# Designing a nanobody against a DC-UbP/UBTD2 domain protein

The target is a DC-UbP/UBTD2 N-terminal domain-containing protein from Selenastraceae, possibly represented here by a single domain.

Target sequence: MGCFQSKEEAAPGARPRGGKQEQEVAQIRKAVWKADQPLTAAELKRRRDEFWDTQPYYGGSKEIWDVLKAAVASEPALAKVLLEAAEVKVVRHDMSVSYDSRGFRYELPQFVLADPTNLLP

Starting nanobody: EVQLQASGGGLVQAGGSLRLSCAASRSISGVIANGWYRQAPGKQRELVASIYPFNITYYPDSVKGRFAISRDNAENTVYLQMNSLKPEDTAVYYCNTRVTEDTEFWGQGTQVTVSS

Predicted starting complex, target first:
Amino acid sequence: MGCFQSKEEAAPGARPRGGKQEQEVAQIRKAVWKADQPLTAAELKRRRDEFWDTQPYYGGSKEIWDVLKAAVASEPALAKVLLEAAEVKVVRHDMSVSYDSRGFRYELPQFVLADPTNLLP
Amino acid sequence: EVQLQASGGGLVQAGGSLRLSCAASRSISGVIANGWYRQAPGKQRELVASIYPFNITYYPDSVKGRFAISRDNAENTVYLQMNSLKPEDTAVYYCNTRVTEDTEFWGQGTQVTVSS
């Protein structure tokens, strides 16, 4: 089920499906980032929970969002295995941008990809 | 709130089979992974099976082809079928359910002992 061809992302202003400007990466690496303002672990958890709970309502497949969530929570080698098994094409080493087999574009913000370097206890 | 109960361990001869069960006290929403881990005395806990969205499964080479993870969402239960057991499979086995990067639940261990 599902369209595997050149369907644009559901959101207004989404990039046209079928663009091949982005190449699948060979390996995944953890993101490294610093928050503009230091975050506590509790604040970070709240932001992550809100992101994962809300994104499927704006587009994409719930199942693909779930596999991305699992991949982010996994070591890079396992993440690659999960994403390949789900036919998800990762085009950024930190997993910040990927496409499913129907061409929908998934963007993950830095705060879900890794803990910031200035995380407060 | 959520409690995981692992069961099904015991003593078995090499070449035998066991089926472990991990029952959750209630339905858990948002699960991103269910897993089975084991820990032998003096060793670090290691993953032996996991199941992800789309029923994607993963096994390390040491158990691949011998162990099979499955789940029954209607019964809130995850299973580990262990076949062709070897003495080196002797360990305490733990089940785990992961909901987020920061939120996971562990069951109590169940002992598996494989005699030669």
């Amino acid at each position: 089920m599902g369209c595997f061809q050149s369907k644009e992302e559901a959101a207004p202003g989404a990039r046209p499906r079928g663009g091949k400007q982005e190449q699948e990466v060979a390996q995944i690496r953890k993101a490294v980032w610093k928050a503009d303002q230091p975050l506590t672990a509790a604040e970070l958890k709240r932001r992550r929970d809100e992101f994962w709970d809300t994104q499927p309502y704006y587009g994409g497949s719930k199942e693909i969002w779930d596999v991305l969530k699992a991949a982010v929570a996994s070591e890079p080698a396992l993440a690659k295995v999960l994403l390949e098994a789900a036919e998800v094409k990762v085009v950024r080493h930190d997993m910040s941008v990927s496409y499913d087999s129907r061409g929908f574009r998934y963007e993950l913000p830095q705060f879900v990809l890794a803990d910031p370097t200035n995380l407060l206890p | 709130e959520v409690q995981l109960q692992a069961s099904g361990g015991g003593l078995v001869q090499a070449g035998g089979s066991l089926r472990l069960s991990c029952a959750a006290s209630r339905s858990i929403s948002g699960v991103i992974a269910n897993g089975w881990y084991r820990q032998a005395p003096g060793k670090q806990r290691e993953l032996v099976a996991s199941i992800y969205p789309f029923n994607i499964t993963y096994y390390p080479d040491s158990v691949k082809g011998r162990f099979a993870i499955s789940r029954d969402n209607a019964e809130n239960t995850v299973y580990l079928q262990m076949n062709s057991l070897k003495p080196e499979d002797t360990a305490v086995y733990y089940c785990n359910t992961r909901v987020t990067e920061d939120t996971e639940f562990w069951g109590q261990g169940t002992q598996v002992t494989v005699s030669s």

The target's site is mostly helical. It includes nonpolar residues such as V67, A70, A73, L78, L82, A85 and A86, and charged ones such as K45, R48, D49, E63, D66 and K69. Numbering runs sequentially along each chain and follows no antibody scheme.

All structures and outcomes here are predictions, with no measured affinities behind them. Each mutant carries swaps in the nanobody's binding loops (CDRs) and is compared with the parent sequence, the best design so far.

## I56W

What happens when an isoleucine in CDR2 becomes tryptophan? I56W scores far below the parent sequence. The binder's I56 rests against target L82 and A85, whereas the mutant cannot be placed with confidence. The double ring may be too bulky there.

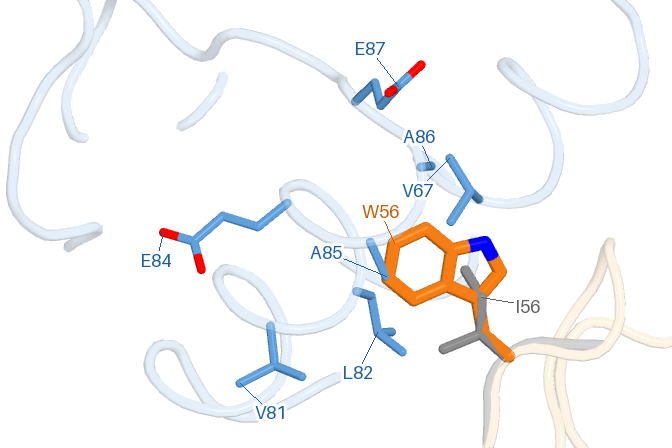
I56W overlaid on the parent's pose near target L82, A85 and A86, with the old side chain gray, the new one orange and target residues blue. In every panel, a dashed line is a polar contact in that particular model; a bond that most other predictions lack is treated as absent in the text.

## T100E

How does a negative charge fare at this CDR3 position? Predicted binding is weaker with T100E. The threonine only grazes target D49 and K69, and the mutant has no reliable pose. Repulsion from the aspartate could outweigh any attraction to the lysine.

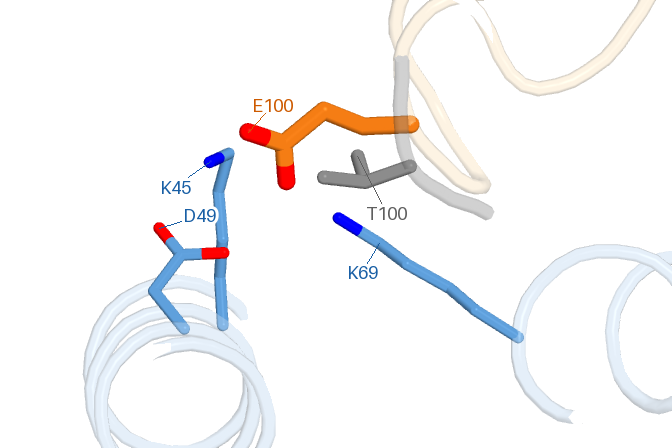
T100E with target K45, D49 and K69.

## T100F

And an aromatic ring in the same place? T100F scores far below the parent sequence, again without a dependable pose. Both replacements are larger than threonine, so room beside target D49 and K69 may be limited.

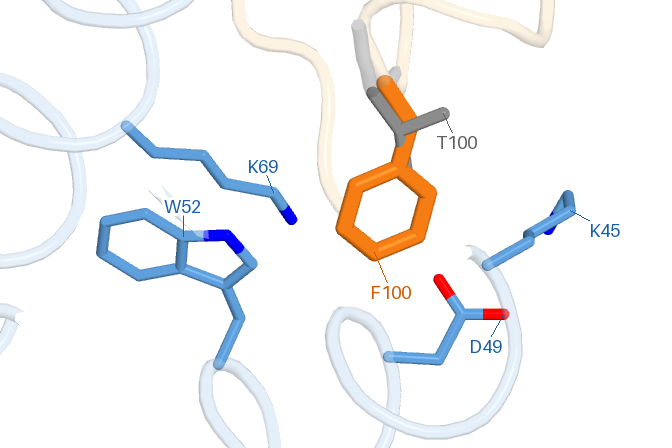
T100F with target K45, D49, W52 and K69.

## Y52V

What does trading a CDR2 tyrosine for valine do? Y52V makes predicted binding much weaker. The binder's Y52 leans on target L82, which valine may be too short to reach, though the mutant's placement is too uncertain to tell.

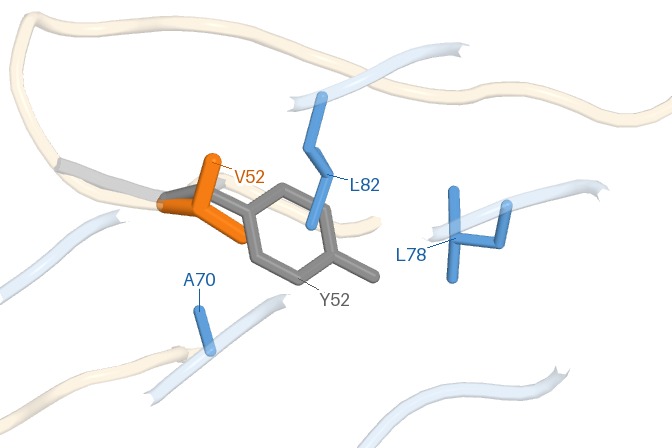
Y52V overlaid on the parent's pose, with target A70, L78 and L82.

## I56E and Y58T

What if two CDR2 residues change together? The mutant with I56E and Y58T scores below the parent sequence. Originally, I56 meets target L82 and A85, and Y58 meets target L78. No trustworthy pose emerges afterward. Charged or small polar side chains probably suit this greasy patch poorly, but the two effects cannot be separated.

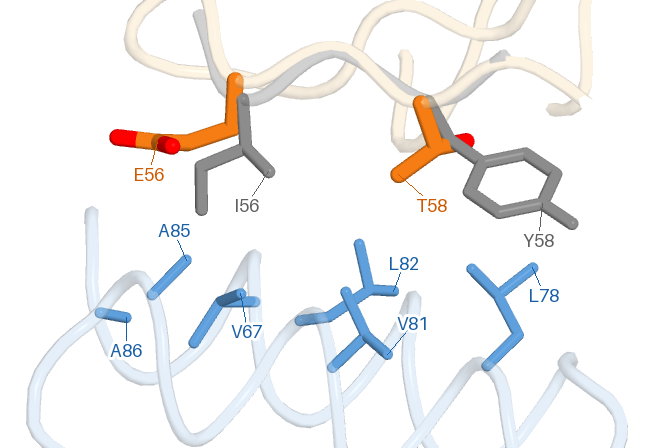
I56E and Y58T overlaid on the parent's pose, with target L78, L82 and A85.

## Y52R

How does arginine compare with tyrosine? With Y52R, predicted binding is far weaker. Arginine has the length to reach target L82, but would bring a charge to a nonpolar contact. That explanation is tentative, since the mutant finds no convincing pose.

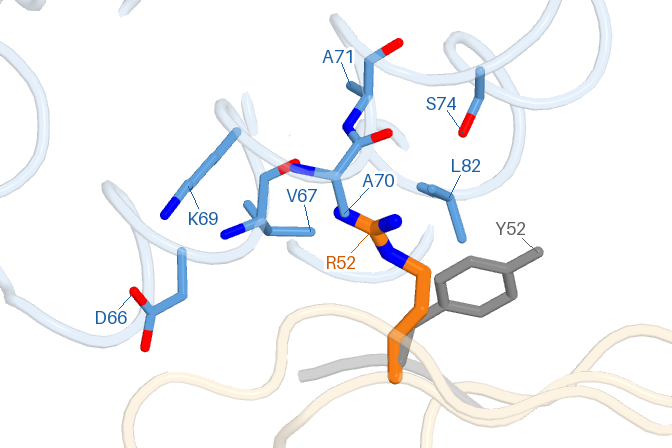
Y52R overlaid on the parent's pose, with target D66, V67, A70 and L82.

## R98K

Does it matter which positive residue occupies position 98 in CDR3? R98K scores above the parent sequence and is carried forward. Arginine hydrogen-bonds to the backbone of target A73, while lysine only brushes that residue. These contacts do not explain the gain.

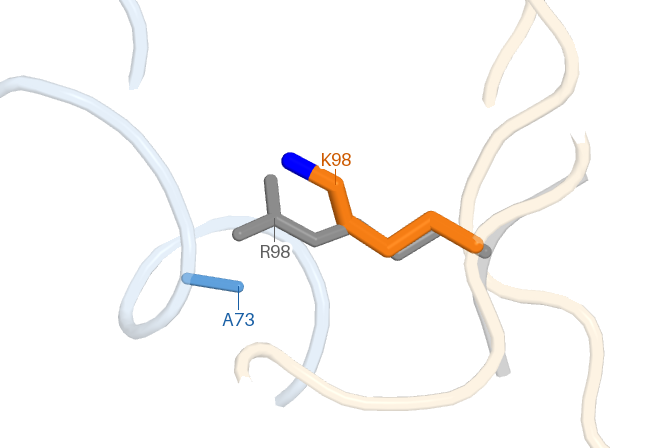
R98K with target A73.

## Y52L and D102E

What comes of pairing a CDR2 leucine with a longer acid in CDR3? Together, Y52L and D102E score far below the parent sequence. In the parent, Y52 lies against target L82, and D102 lightly touches target K45 and R48. The mutant's pose is uncertain. Losing the ring would fit the earlier results at position 52, although D102E may contribute.

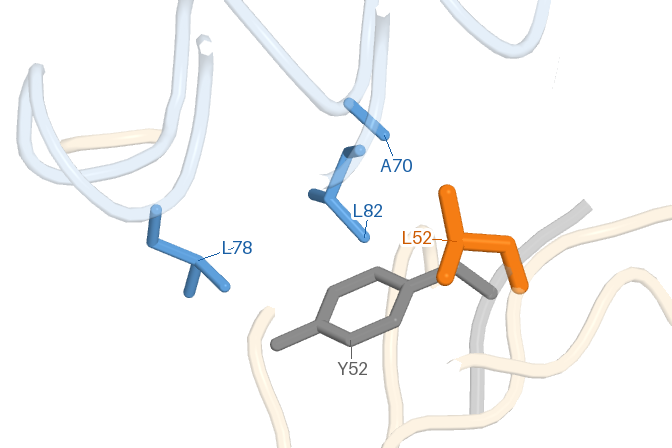
Y52L with target A70, L78 and L82.

## I56T

Where does a smaller, polar residue at position 56 lead? I56T gives weaker predicted binding. In the current parent, isoleucine touches target A85; threonine meets target L82 instead, and the nanobody shifts. Binder Y52 picks up target L78 as Y58 loses it, and binder E101 gives up its salt bridge to target R48 and its contact with target A73. A CDR2 swap thus appears to disturb CDR3 too.

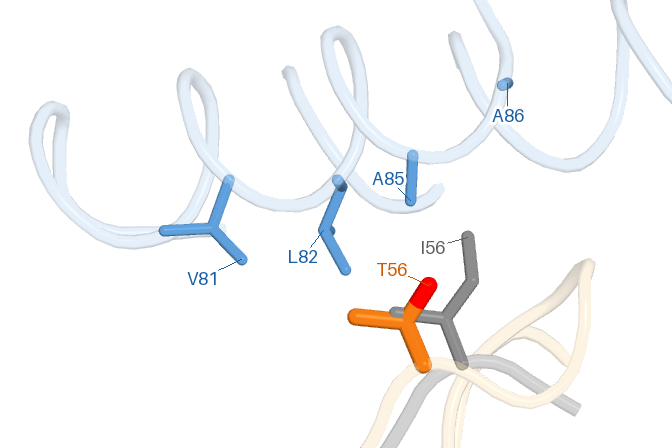
I56T with target V81, L82, A85 and A86.

## Y52F and F54L

What happens when one CDR2 ring loses its hydroxyl and another becomes leucine? Predicted binding is stronger with Y52F and F54L, and both join R98K in the parent sequence. F52 keeps the contact with target L82 and adds target L78. L54 still meets target E63 and V67, but lacks the contacts F54 makes with target I64 and A86. A wholly nonpolar ring plausibly suits the target's two leucines, though neither swap is tested alone.

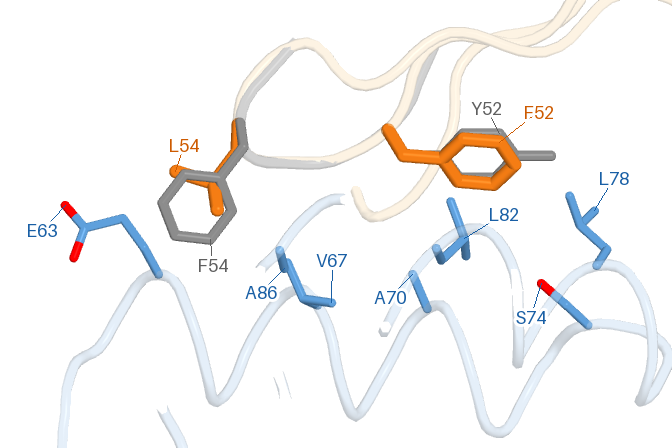
Y52F and F54L with target E63, V67, L78, L82 and A86.

## I56V

How much does one carbon matter at position 56? I56V scores below the parent sequence. Isoleucine now spans target L82, A85 and A86, while valine misses A86, and binder E101 also loses target A73. With larger, smaller and polar replacements all falling behind, isoleucine seems to match both the shape and the chemistry of this patch.

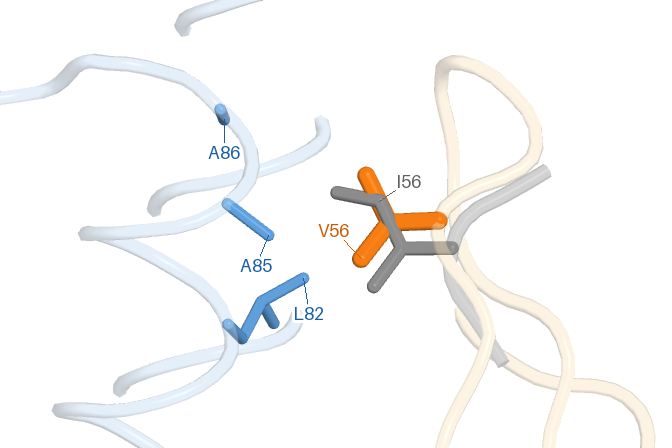
I56V with target L82, A85 and A86.

## Y58S

What if serine replaces the tyrosine at position 58? Y58S leaves predicted binding much weaker. The ring rests on target L78, whereas serine makes no lasting contact. Binder I56 also loses target A86, and binder E101 its salt bridge to target R48, suggesting that the tyrosine steadies the wider interface.

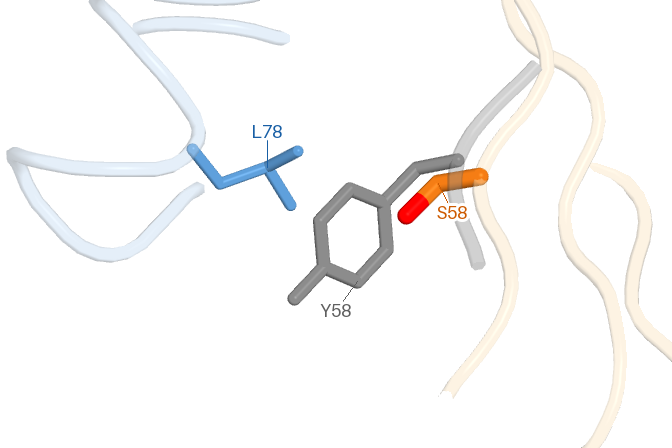
Y58S with target L78.

## I32V

How does shortening an isoleucine play out in CDR1? I32V scores about level with the parent sequence, which keeps I32. Both side chains contact target K69 and A70, so the extra carbon appears to add little.

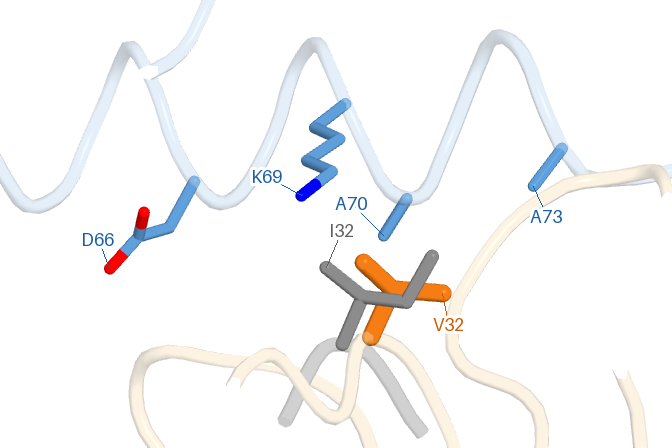
I32V with target D66, K69, A70 and A73.

## A33I

What does enlarging the neighboring alanine do? A33I scores far above the parent sequence and is kept. Alanine has no consistent contact, but isoleucine reaches target A70. In CDR3, T100 now settles against target K69, while E101 presses on target R48 and hydrogen-bonds to target W52. The added nonpolar bulk may fill a gap and help seat that loop.

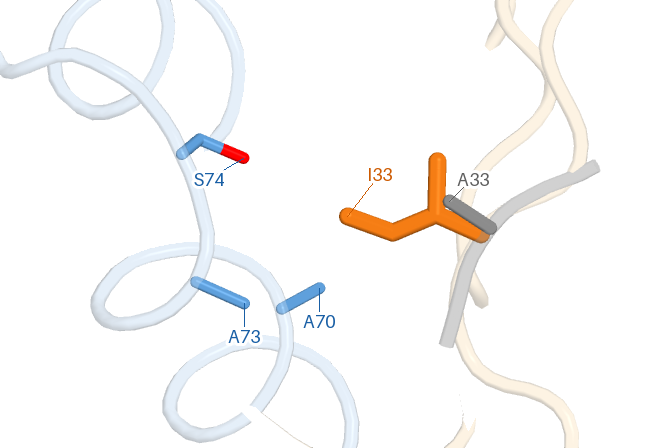
A33I with target A70, A73 and S74.

## I32T

What about threonine at position 32? Predicted binding is weaker for I32T. Threonine retains isoleucine's contact with target A70 but loses target K69. Binder E101 also loses target V112, and binder D102 comes near the like-charged target D115. Since the similarly sized valine is tolerated in the previous parent, polarity is the likelier cause.

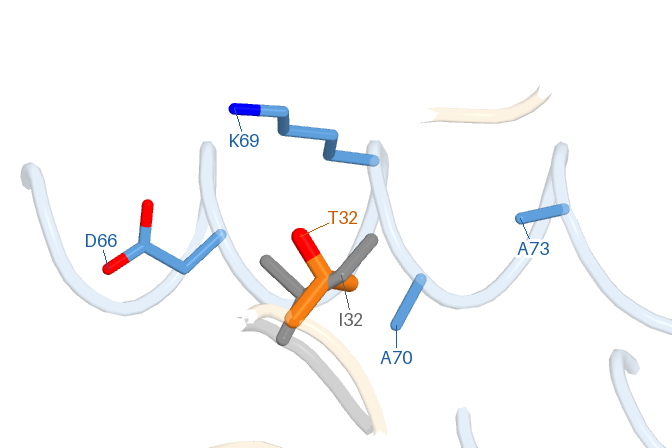
I32T with target D66, K69, A70 and A73.

## E101W

How does tryptophan compare with glutamate in CDR3? E101W scores below the parent sequence. It still touches target R48, V72 and A73, but lacks glutamate's salt bridge to target R48, hydrogen bond to target W52 and contact with target V112. The salt bridge from binder D102 to target R48 also disappears. Bulk apparently cannot replace these polar pairings.

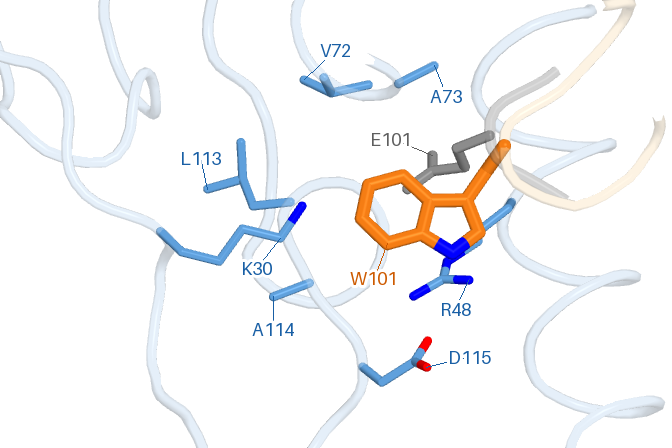
E101W with target R48, V72, A73 and D115.

## What this target wants from a binder

The best design carries A33I, Y52F, F54L and R98K. It scores far above the starting nanobody, and its interface is predicted with confidence.

Final sequence: EVQLQASGGGLVQAGGSLRLSCAASRSISGVIINGWYRQAPGKQRELVASIFPLNITYYPDSVKGRFAISRDNAENTVYLQMNSLKPEDTAVYYCNTKVTEDTEFWGQGTQVTVSS

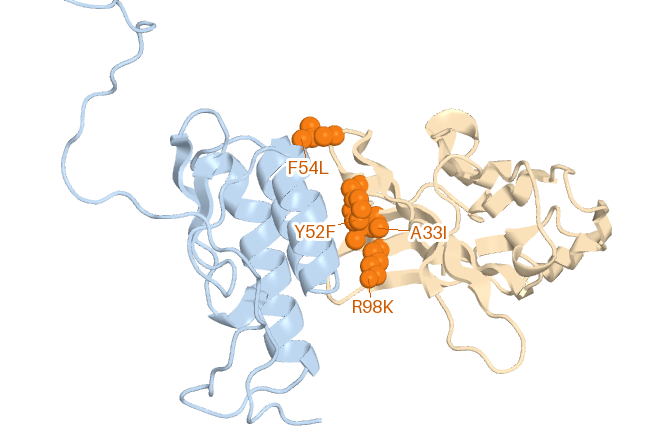
The final complex, with the target pale blue, the binder pale orange and the side chains of A33I, Y52F, F54L and R98K as orange spheres.

The predictions favor closely fitted, largely nonpolar side chains over the target's helices. In CDR1, that means isoleucine at 33 against target A70, the largest gain from one swap, and isoleucine or valine at 32. In CDR2, they favor aromatic rings at 52 and 58 over the patch formed by target L78 and L82, and isoleucine at 56 across target L82, A85 and A86. Binder P53 and L54 cover target V67, with F52 and L54 supported only as a pair.

In CDR3, the predictions favor glutamate at 101, which pairs with target R48 and W52 while binder D102 also bridges to that arginine. Threonine is preferred at 100 and lysine at 98, where it hydrogen-bonds to the backbone of target A73 in the final model.

For stronger predicted binding, avoid removing the rings at binder positions 52 and 58, resizing 56, putting polar residues at 32 or 56, enlarging 100, or trading the charge at 101 for bulk.